A histidine flanked by aspartates sat at the heart of this site, on a loop leading into a helix that carried both aliphatic and acidic side chains. The target was the BL00235/CARNS1 N-terminal domain-containing protein from Bartonella, and the binder was an antibody Fv.

Target sequence: MKKLALVCQRNAKLPFIFEAAKAANIELVMIYDIAENAPIQLPAAVTSTWQLPVFDHPDLALDVFAAGVKERNIGGVMTLCEEAIIWTALAAKKNQYSQY

Starting design: VH: QVQLVQSGAEVKKPGASVKVSCKASGYTFSNDLIHWVRQAPGQGLEWMGRIALFLDYTKYAPRLQDRVTMTRDTSTSTVYMELSSLRSEDTAVYYCARSNFSRDLSLDVWGQGTTVTVSS VL: DVVMTQSPLSLPVTLGQPASISCKSSQSLVDGRGNNILNWFQQRPGQSPRRLIYKASNRASGVPDRFSGSGSGTDFTLKISRVEAEDVGVYYCMQYYSSLWTFGQGTRLEIK

Folding the sequences together gives this model.
């Protein structure tokens, strides 16, 4: 079963995406950019994290993401972070994912 | 402390191949990239490409992609750069250098260099 | 490809005097967080390159404070406030914003 990569920046007080993923039986991989933004405790439905330099080095991050999606069983990528919308769309396009 | 130790100097004829090794020591490894940079005599630095140590990922400079192959041996923390169909213009010092994509990504540690001489 | 252009290519300097090296990129090097993704390296005679500056203005560990980097977007400068004999060598800028990394041509610093 394929996992969904979620590009997140910060802890949210309204965690509807994690509840929706749990209800849909979807496993999430949280992508964060720098150590300061690493999740302290994994939200529901999140089974792993992946640190990628989405903002500092977006082109490299696209390459590394594409290289690692198969071993991580990732079948889609999304974000609720406004600053990551373009990167996430490019990542989805590069890996032939449907966008959300 | 991370160190990069390269294999010794090579003398090759045109048309041959050369394979240079770069061994990393002192590593805690997870997101490291090894880059290859060459410098012809009296000339500047040319980026050749990079390889991830623990991910199946390579990226080559377009001018060299038909002739360069980078491989790794994760058990020994060693990467290799092979350049085929050598020409006299490939005479250079070949450096490996480290970056880490979970940090500032800049080339913070350099190997000692490997001189490759291509002559008839 | 991002083209990096340095000037001057040769820089004779009197000991104790300041030196300034320019680096211009063909494209903006500003990332999504406002950082300028540019390195400066020093290569002393017969040695491997050494990192001096990362993200355009941050000195690497162990680099003397007489070295400073500045600039943004496409225009960058490396300054040495007081040149010392050990500063002889070639200085390179490098962009590491794109997936294909490129160096400037180098600036040879010599003592008059």
């Amino acid at each position: 079963m394929k996992k969904l990569a979620l590009v997140c920046q910060r802890n949210a007080k309204l965690p509807f995406i994690f509840e929706a993923a749990k209800a849909a039986n979807i496993e999430l991989v949280m992508i964060y950019d720098i150590a300061e933004n690493a999740p302290i405790q994994l939200p529901a439905a999140v089974t792993s994290t992946w640190q990628l330099p989405v903002f500092d080095h977006p082109d490299l991050a696209l390459d590394v993401f594409a290289a690692g999606v198969k071993e991580r069983n990732i079948g889609g990528v999304m974000t609720l972070c406004e600053e990551a919308i373009i990167w996430t769309a490019l990542a989805a396009k590069k890996n032939q994912y449907s966008q959300y | 402390q991370v160190q990069l130790v390269q294999s010794g100097a090579e003398v090759k004829k045109p048309g041959a191949s050369v394979k240079v090794s770069c061994k990393a020591s002192g590593y805690t490894f997870s997101n490291d990239l090894i880059h290859w940079v060459r410098q012809a005599p009296g000339q500047g630095l040319e980026w050749m490409g990079r390889i991830a140590l623990f991910l199946d990922y390579t990226k080559y400079a377009p001018r060299l992609q038909d002739r360069v192959t980078m491989t790794r041996d994760t058990s020994t923390s060693t990467v290799y750069m092979e350049l085929s169909s050598l020409r006299s213009e490939d005479t250079a010092v070949y450096y490996c250098a480290r970056s880490n994509f979970s940090r500032d990504l800049s080339l913070d540690v350099w190997g000692q260099g490997t001189t490759v001489t291509v002559s008839s | 490809d991002v083209v990096m252009t340095q000037s001057p290519l040769s820089l004779p300097v009197t000991l104790g005097q300041p030196a300034s090296i320019s680096c211009k990129s063909s494209q903006s090097l500003v990332d999504g967080r406002g950082n300028n993704i540019l390195n400066w390296f020093q290569q002393r005679p017969g040695q491997s390159p050494r990192r001096l500056i990362y993200k355009a203005s941050n000195r690497a560990s162990g680099v003397p404070d007489r070295f400073s980097g500045s600039g943004s977007g496409t225009d960058f400068t490396l300054k040495i406030s007081r040149v010392e004999a050990e500063d002889v060598g070639v200085y390179y800028c490098m962009q590491y914003y794109s997936s294909l990394w490129t160096f400037g041509q180098g600036t040879r610093l010599e003592i008059k």

All structures and shifts in binding came from computation, not experiment. Numbering runs sequentially along each chain; binder residues are marked VH or VL, and unmarked residues belong to the target. Each trial made its swaps on the template, the best design up to that point.

Trial 1 combined VH Phe101Leu with VL Tyr96Asn and gave a better predicted binder. In CDR-H3, the phenylalanine had rested against Pro53 and Val64; leucine kept both and also reached Leu60, perhaps because its branched side chain fitted the aliphatic patch. In CDR-L3, asparagine preserved the tyrosine's packing and backbone hydrogen bond with His57. Neither swap was tested alone, and both entered the template.

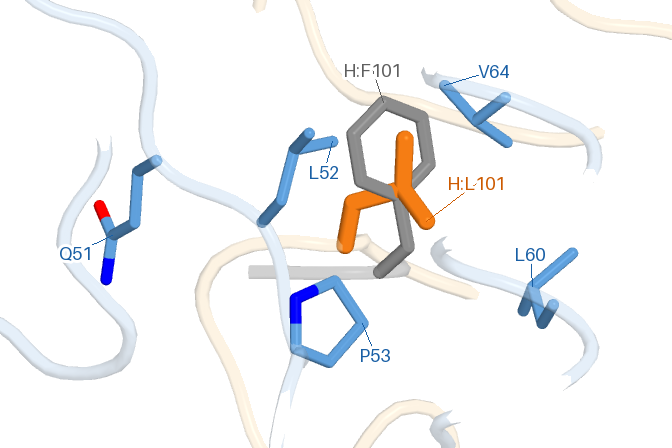
VH Phe101Leu near Pro53, Leu60 and Val64, with the old side chain gray, the new one orange and target residues blue. Dashes in these pictures mark polar contacts in a single prediction; the text follows the consensus of the predictions, so the two can differ.

In trial 2, VL Asp31Asn and VL Ser99Asn were predicted to stabilize the complex. The CDR-L1 aspartate had placed a negative charge close to Asp56. The neutral amide presumably relieved that repulsion, and it hydrogen-bonded to Asp56 and the Phe55 backbone. VL Asn99 stayed against Asp59 and added a hydrogen bond to Asp63, although VH Lys59 lost its salt bridge there. Both swaps were carried forward.

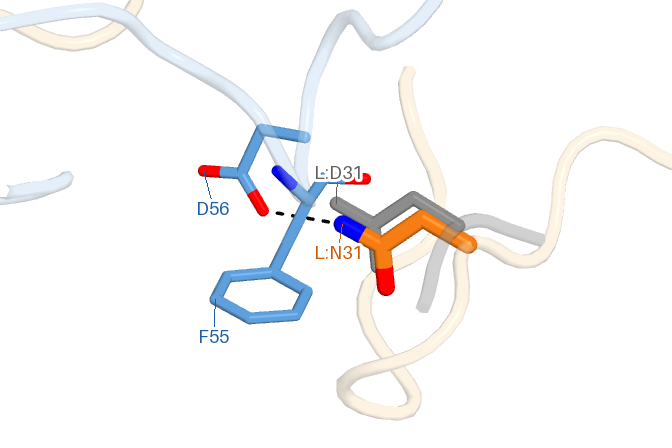
VL Asp31Asn beside Phe55 and Asp56.

Trial 3 paired VH Arg50Gln with VL Asn96Gly, yielding a poorer predicted binder. The CDR-H2 arginine had lain against Leu60, which the shorter glutamine hardly reached. Glycine retained the backbone hydrogen bond to His57 but had no side chain to pack with, and VL Asn35 lost its hydrogen bond to Asp56. The template was unchanged.

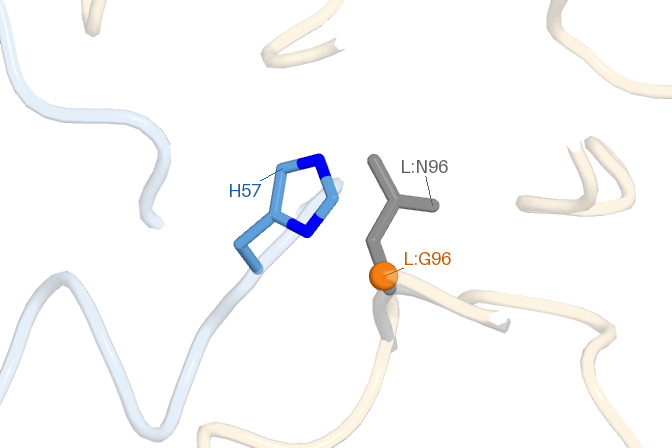
VL Asn96Gly next to His57.

VH Arg50Thr and VH Tyr57Arg, in trial 4, were predicted to destabilize the complex greatly. The CDR-H2 tyrosine had stretched along the helix over Leu60, Asp63, Val64 and Ala67 while hydrogen-bonding to Asp63. Arginine formed a salt bridge with Asp63 but gave up the rest, and threonine fell short of Leu60. A charge pair apparently could not repay so much lost packing, and neither swap was kept.

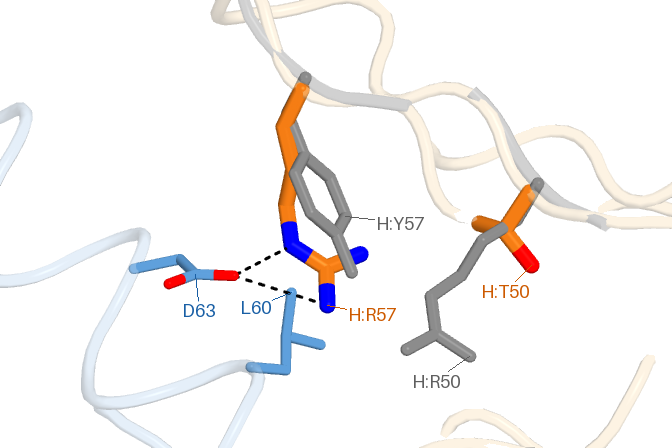
VH Tyr57Arg and VH Arg50Thr near Leu60 and Asp63, with the old binder superimposed on the new pose.

Trial 5 introduced VH Tyr57Lys, VH Asp104Trp and VL Asn96Leu, and the result was a far poorer predicted binder. The tyrosine had covered the helix, while the other two positions had bonded to His57 through their backbones. The variant could not be placed reliably on the target, so no new contacts explained the decline. It was discarded.

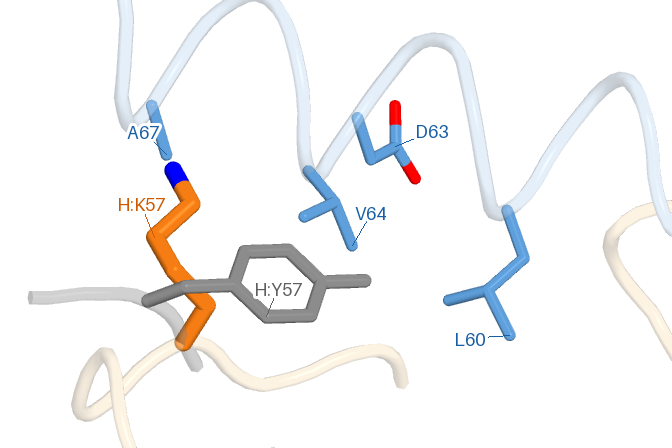
VH Tyr57Lys with Leu60, Asp63, Val64 and Ala67.

In trial 6, VL Ile37Leu and VL Asn96Thr left predicted binding about the same. Packing at VL position 37 moved from Asp56 to His57, while threonine kept only the backbone hydrogen bond to His57. Gains at Gln51 and the Asp56 backbone may have offset VH losses at Leu60 and Asp63. The template stood.

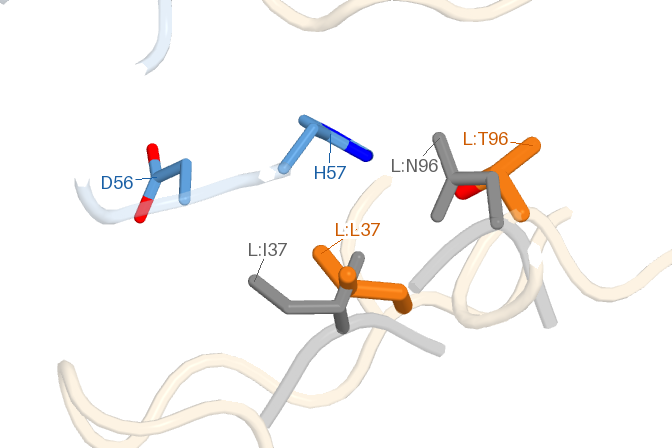
VL Ile37Leu and VL Asn96Thr beside Asp56 and His57.

Trial 7 tested VH Leu33Pro with VL Asn99Thr, which were predicted to destabilize the complex severely. Proline only grazed Leu60, where the CDR-H1 leucine had packed, and its rigid ring may also have disturbed the backbone. Threonine hydrogen-bonded to Asp59 in place of Asp63. Polar links to Gln51, Asp33 and Asp56 disappeared elsewhere, and the pair was dropped.

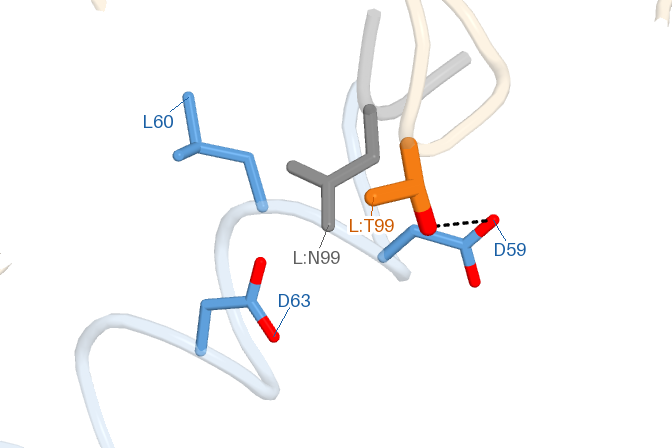
VL Asn99Thr near Asp59, Leu60 and Asp63.

With VL Asn31Ser, VL Arg33His and VL Asn96Tyr, trial 8 produced a better predicted binder. Serine kept a hydrogen bond to Asp56, and the Phe55 backbone now bonded to that of VL Gly32. Histidine exchanged the arginine's salt bridge with Asp33 for hydrogen bonds to Arg10 and Asp33, lying against Asp56 as well as Phe55. Tyrosine held His57 as asparagine had. The gain could not be assigned to any one swap, and all three joined the template.

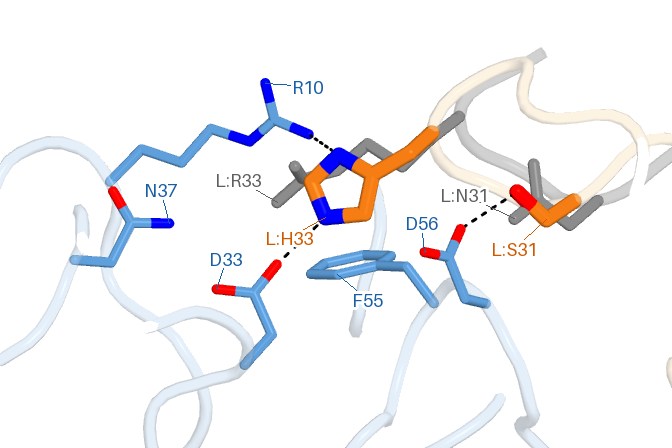
VL Arg33His and VL Asn31Ser among Arg10, Asp33, Phe55 and Asp56.

Trial 9 made VH Leu55His and VH Leu101Val, giving a much poorer predicted binder. Histidine traded packing against Ala67 for a hydrogen bond to Glu71. Valine, a carbon shorter than leucine, touched Pro53 but no longer Val64, which VH Tyr57 also released. Thinner nonpolar coverage of the helix was a plausible cause. Neither swap was retained.

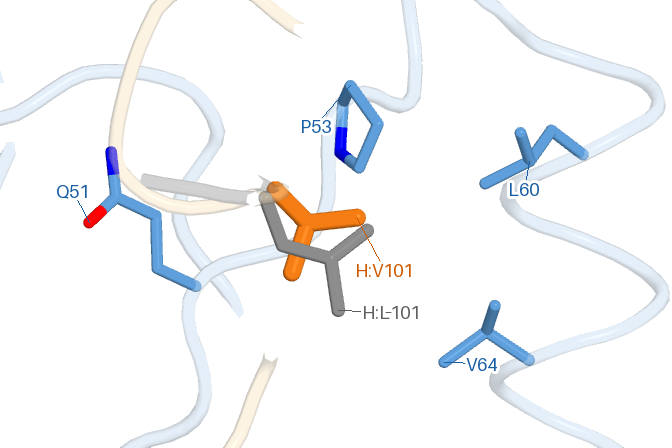
VH Leu101Val near Pro53, Leu60 and Val64.

In trial 10, VH Leu107Met, VL His33Asn and VL Ile37Tyr were predicted to destabilize the complex. VH position 107 made no lasting contact before or after. Asparagine let go of Arg10, Asp33 and Phe55 and bonded to Asp56, as did the tyrosine, which also reached His57. Contacts along the helix were rearranged, and VH Tyr57 lost its hydrogen bond to Asp63, so the added bulk may have shifted the fit. The template remained as before.

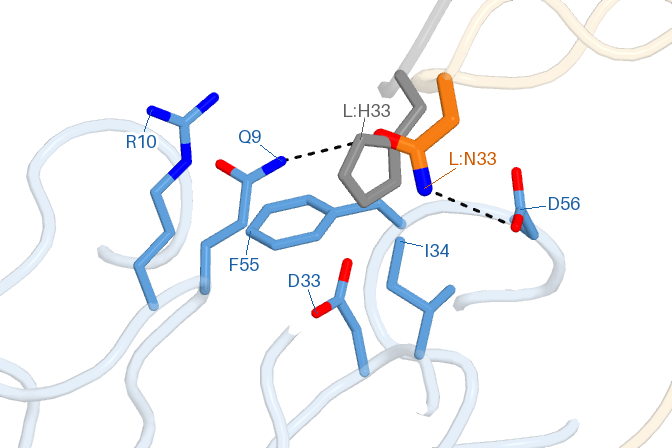
VL His33Asn with Arg10, Asp33, Phe55 and Asp56.

Trial 11, comprising VL Asn99Tyr and VL Trp101Val, gave a poorer predicted binder. Tyrosine still leaned on Asp59 but lacked the asparagine's hydrogen bond to Asp63. The tryptophan had only brushed Leu60 and valine made no stable contact, so any cost there may have arisen within the antibody. Both swaps were set aside.

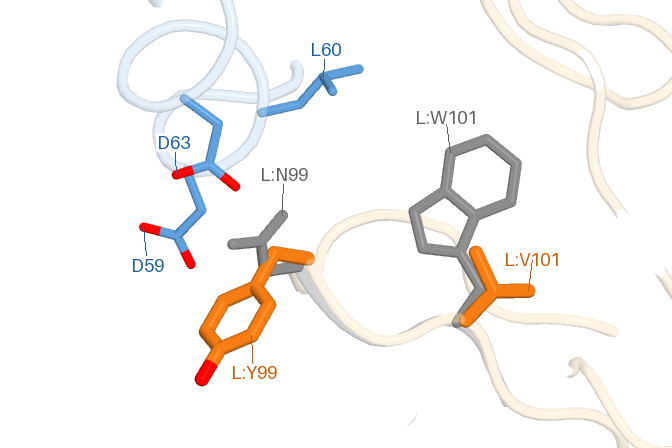
VL Asn99Tyr and VL Trp101Val near Asp59, Leu60 and Asp63.

VL Gly32Ser, VL His33Arg and VL Ser98Thr made little difference to predicted binding in trial 12. Serine lost the glycine's backbone hydrogen bond with Phe55. Arginine replaced the histidine's hydrogen bonds with salt bridges to Asp33 and Glu83, possibly compensating, while VL position 98 stayed out of steady contact. The swaps were not adopted.

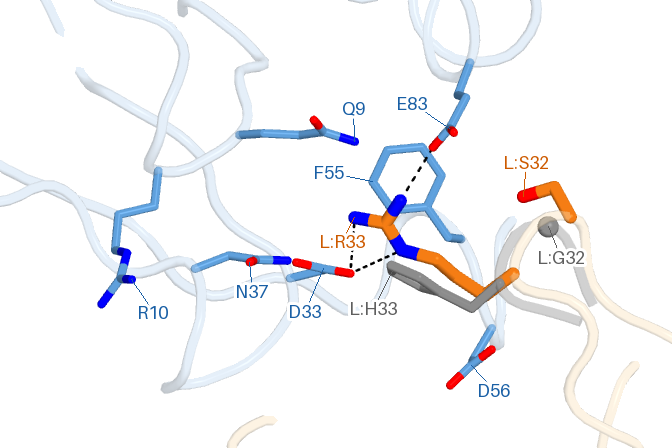
VL His33Arg and VL Gly32Ser among Arg10, Asp33, Phe55 and Glu83.

Trial 13 joined VH Leu105Pro to VL His33Asn, and the complex was predicted to be about as stable as before. Proline kept the CDR-H3 leucine's contacts with His57 and Leu60, though not Pro53. Asparagine lost Arg10 but bonded to Asp33 and Asp56, and VH Arg50 gained a salt bridge with Asp63. This suggested that the same asparagine had not, by itself, caused the decline in trial 10. The template was retained.

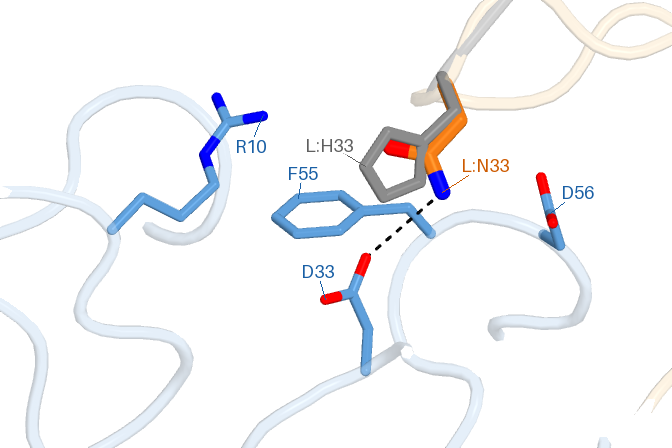
VL His33Asn beside Arg10, Asp33, Phe55 and Asp56.

In trial 14, VH Leu105Trp and VL Ser31Ile made a far poorer predicted binder. Tryptophan met Pro53 and His57 but missed Leu60, which both leucine and proline had reached. Isoleucine lay against Asp56 and Pro58 without the serine's hydrogen bond, and VL His33 lost its bond to Asp33. Crowding, or a nonpolar group covering a carboxylate, could have been responsible. Neither swap went forward.

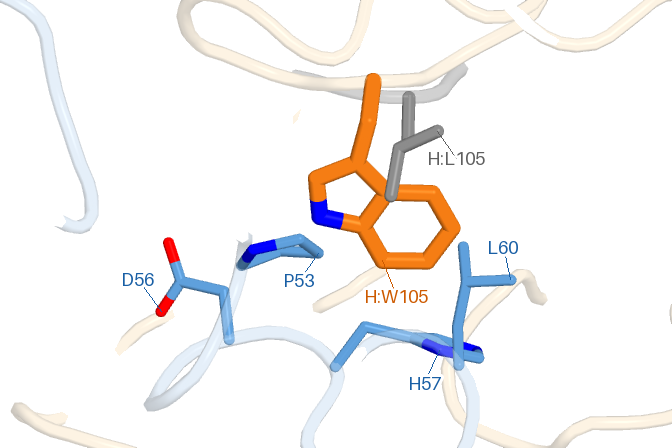
VH Leu105Trp near Pro53, His57 and Leu60.

Trial 15 brought in VH Leu33Phe and VH Arg50Trp, which were predicted to destabilize the complex. Both rings contacted Leu60 as their predecessors had, and phenylalanine extended to Val64. However, VH Tyr57 and VH Leu101 both lost Val64, suggesting that the larger residues displaced existing packing. The template stayed in place.

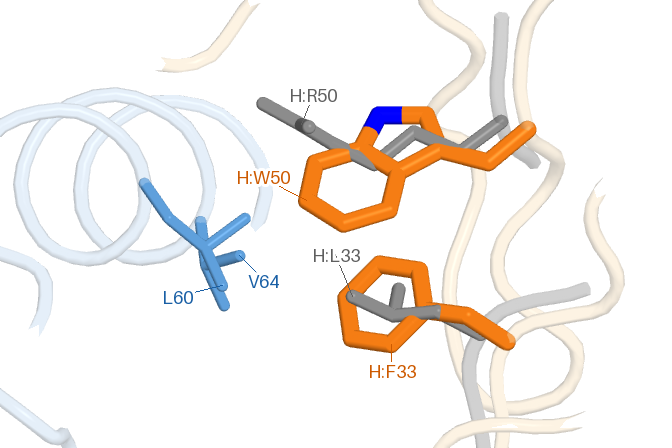
VH Leu33Phe and VH Arg50Trp beside Leu60 and Val64.

The best design overall was the template from trial 8, a far better predicted binder than the start, with a confidently modelled interface. Its net swaps were VH Phe101Leu, VL Asp31Ser, VL Arg33His and VL Ser99Asn, since VL position 96 had returned to tyrosine.

Final design: VH: QVQLVQSGAEVKKPGASVKVSCKASGYTFSNDLIHWVRQAPGQGLEWMGRIALFLDYTKYAPRLQDRVTMTRDTSTSTVYMELSSLRSEDTAVYYCARSNLSRDLSLDVWGQGTTVTVSS VL: DVVMTQSPLSLPVTLGQPASISCKSSQSLVSGHGNNILNWFQQRPGQSPRRLIYKASNRASGVPDRFSGSGSGTDFTLKISRVEAEDVGVYYCMQYYSNLWTFGQGTRLEIK

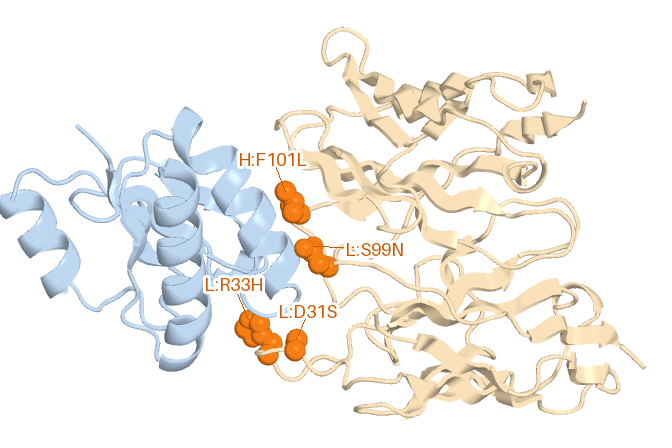
The final complex, with the target pale blue, the binder pale orange and side chains that differ from the start as orange spheres.

Against the nonpolar patch of Pro53, Leu60, Val64 and Ala67, the predictions favored moderate aliphatic side chains, with leucine at VH positions 33, 55, 101 and 105, although proline was tolerated at the last of these. They also favored VH Arg50 against Leu60, the ring of VH Tyr57 along the helix, and hydrogen bonds to Asp63 from that tyrosine and VL Asn99.

At the Phe55 to His57 loop, they favored a small, neutral hydrogen-bond donor at VL position 31, with VL Asn35 and VL Lys55 also engaging Asp56. His57 was held through the backbones of VH Asp104 and VL position 96, where tyrosine, asparagine and threonine were all accommodated. VL position 33 likewise accepted several polar residues. Because swaps always came in groups, the cautions remained inferences: the predictions favored avoiding an acidic or hydrophobic residue at VL position 31, extra aromatic bulk around Leu60, and polar contacts bought at the expense of packing on the helix.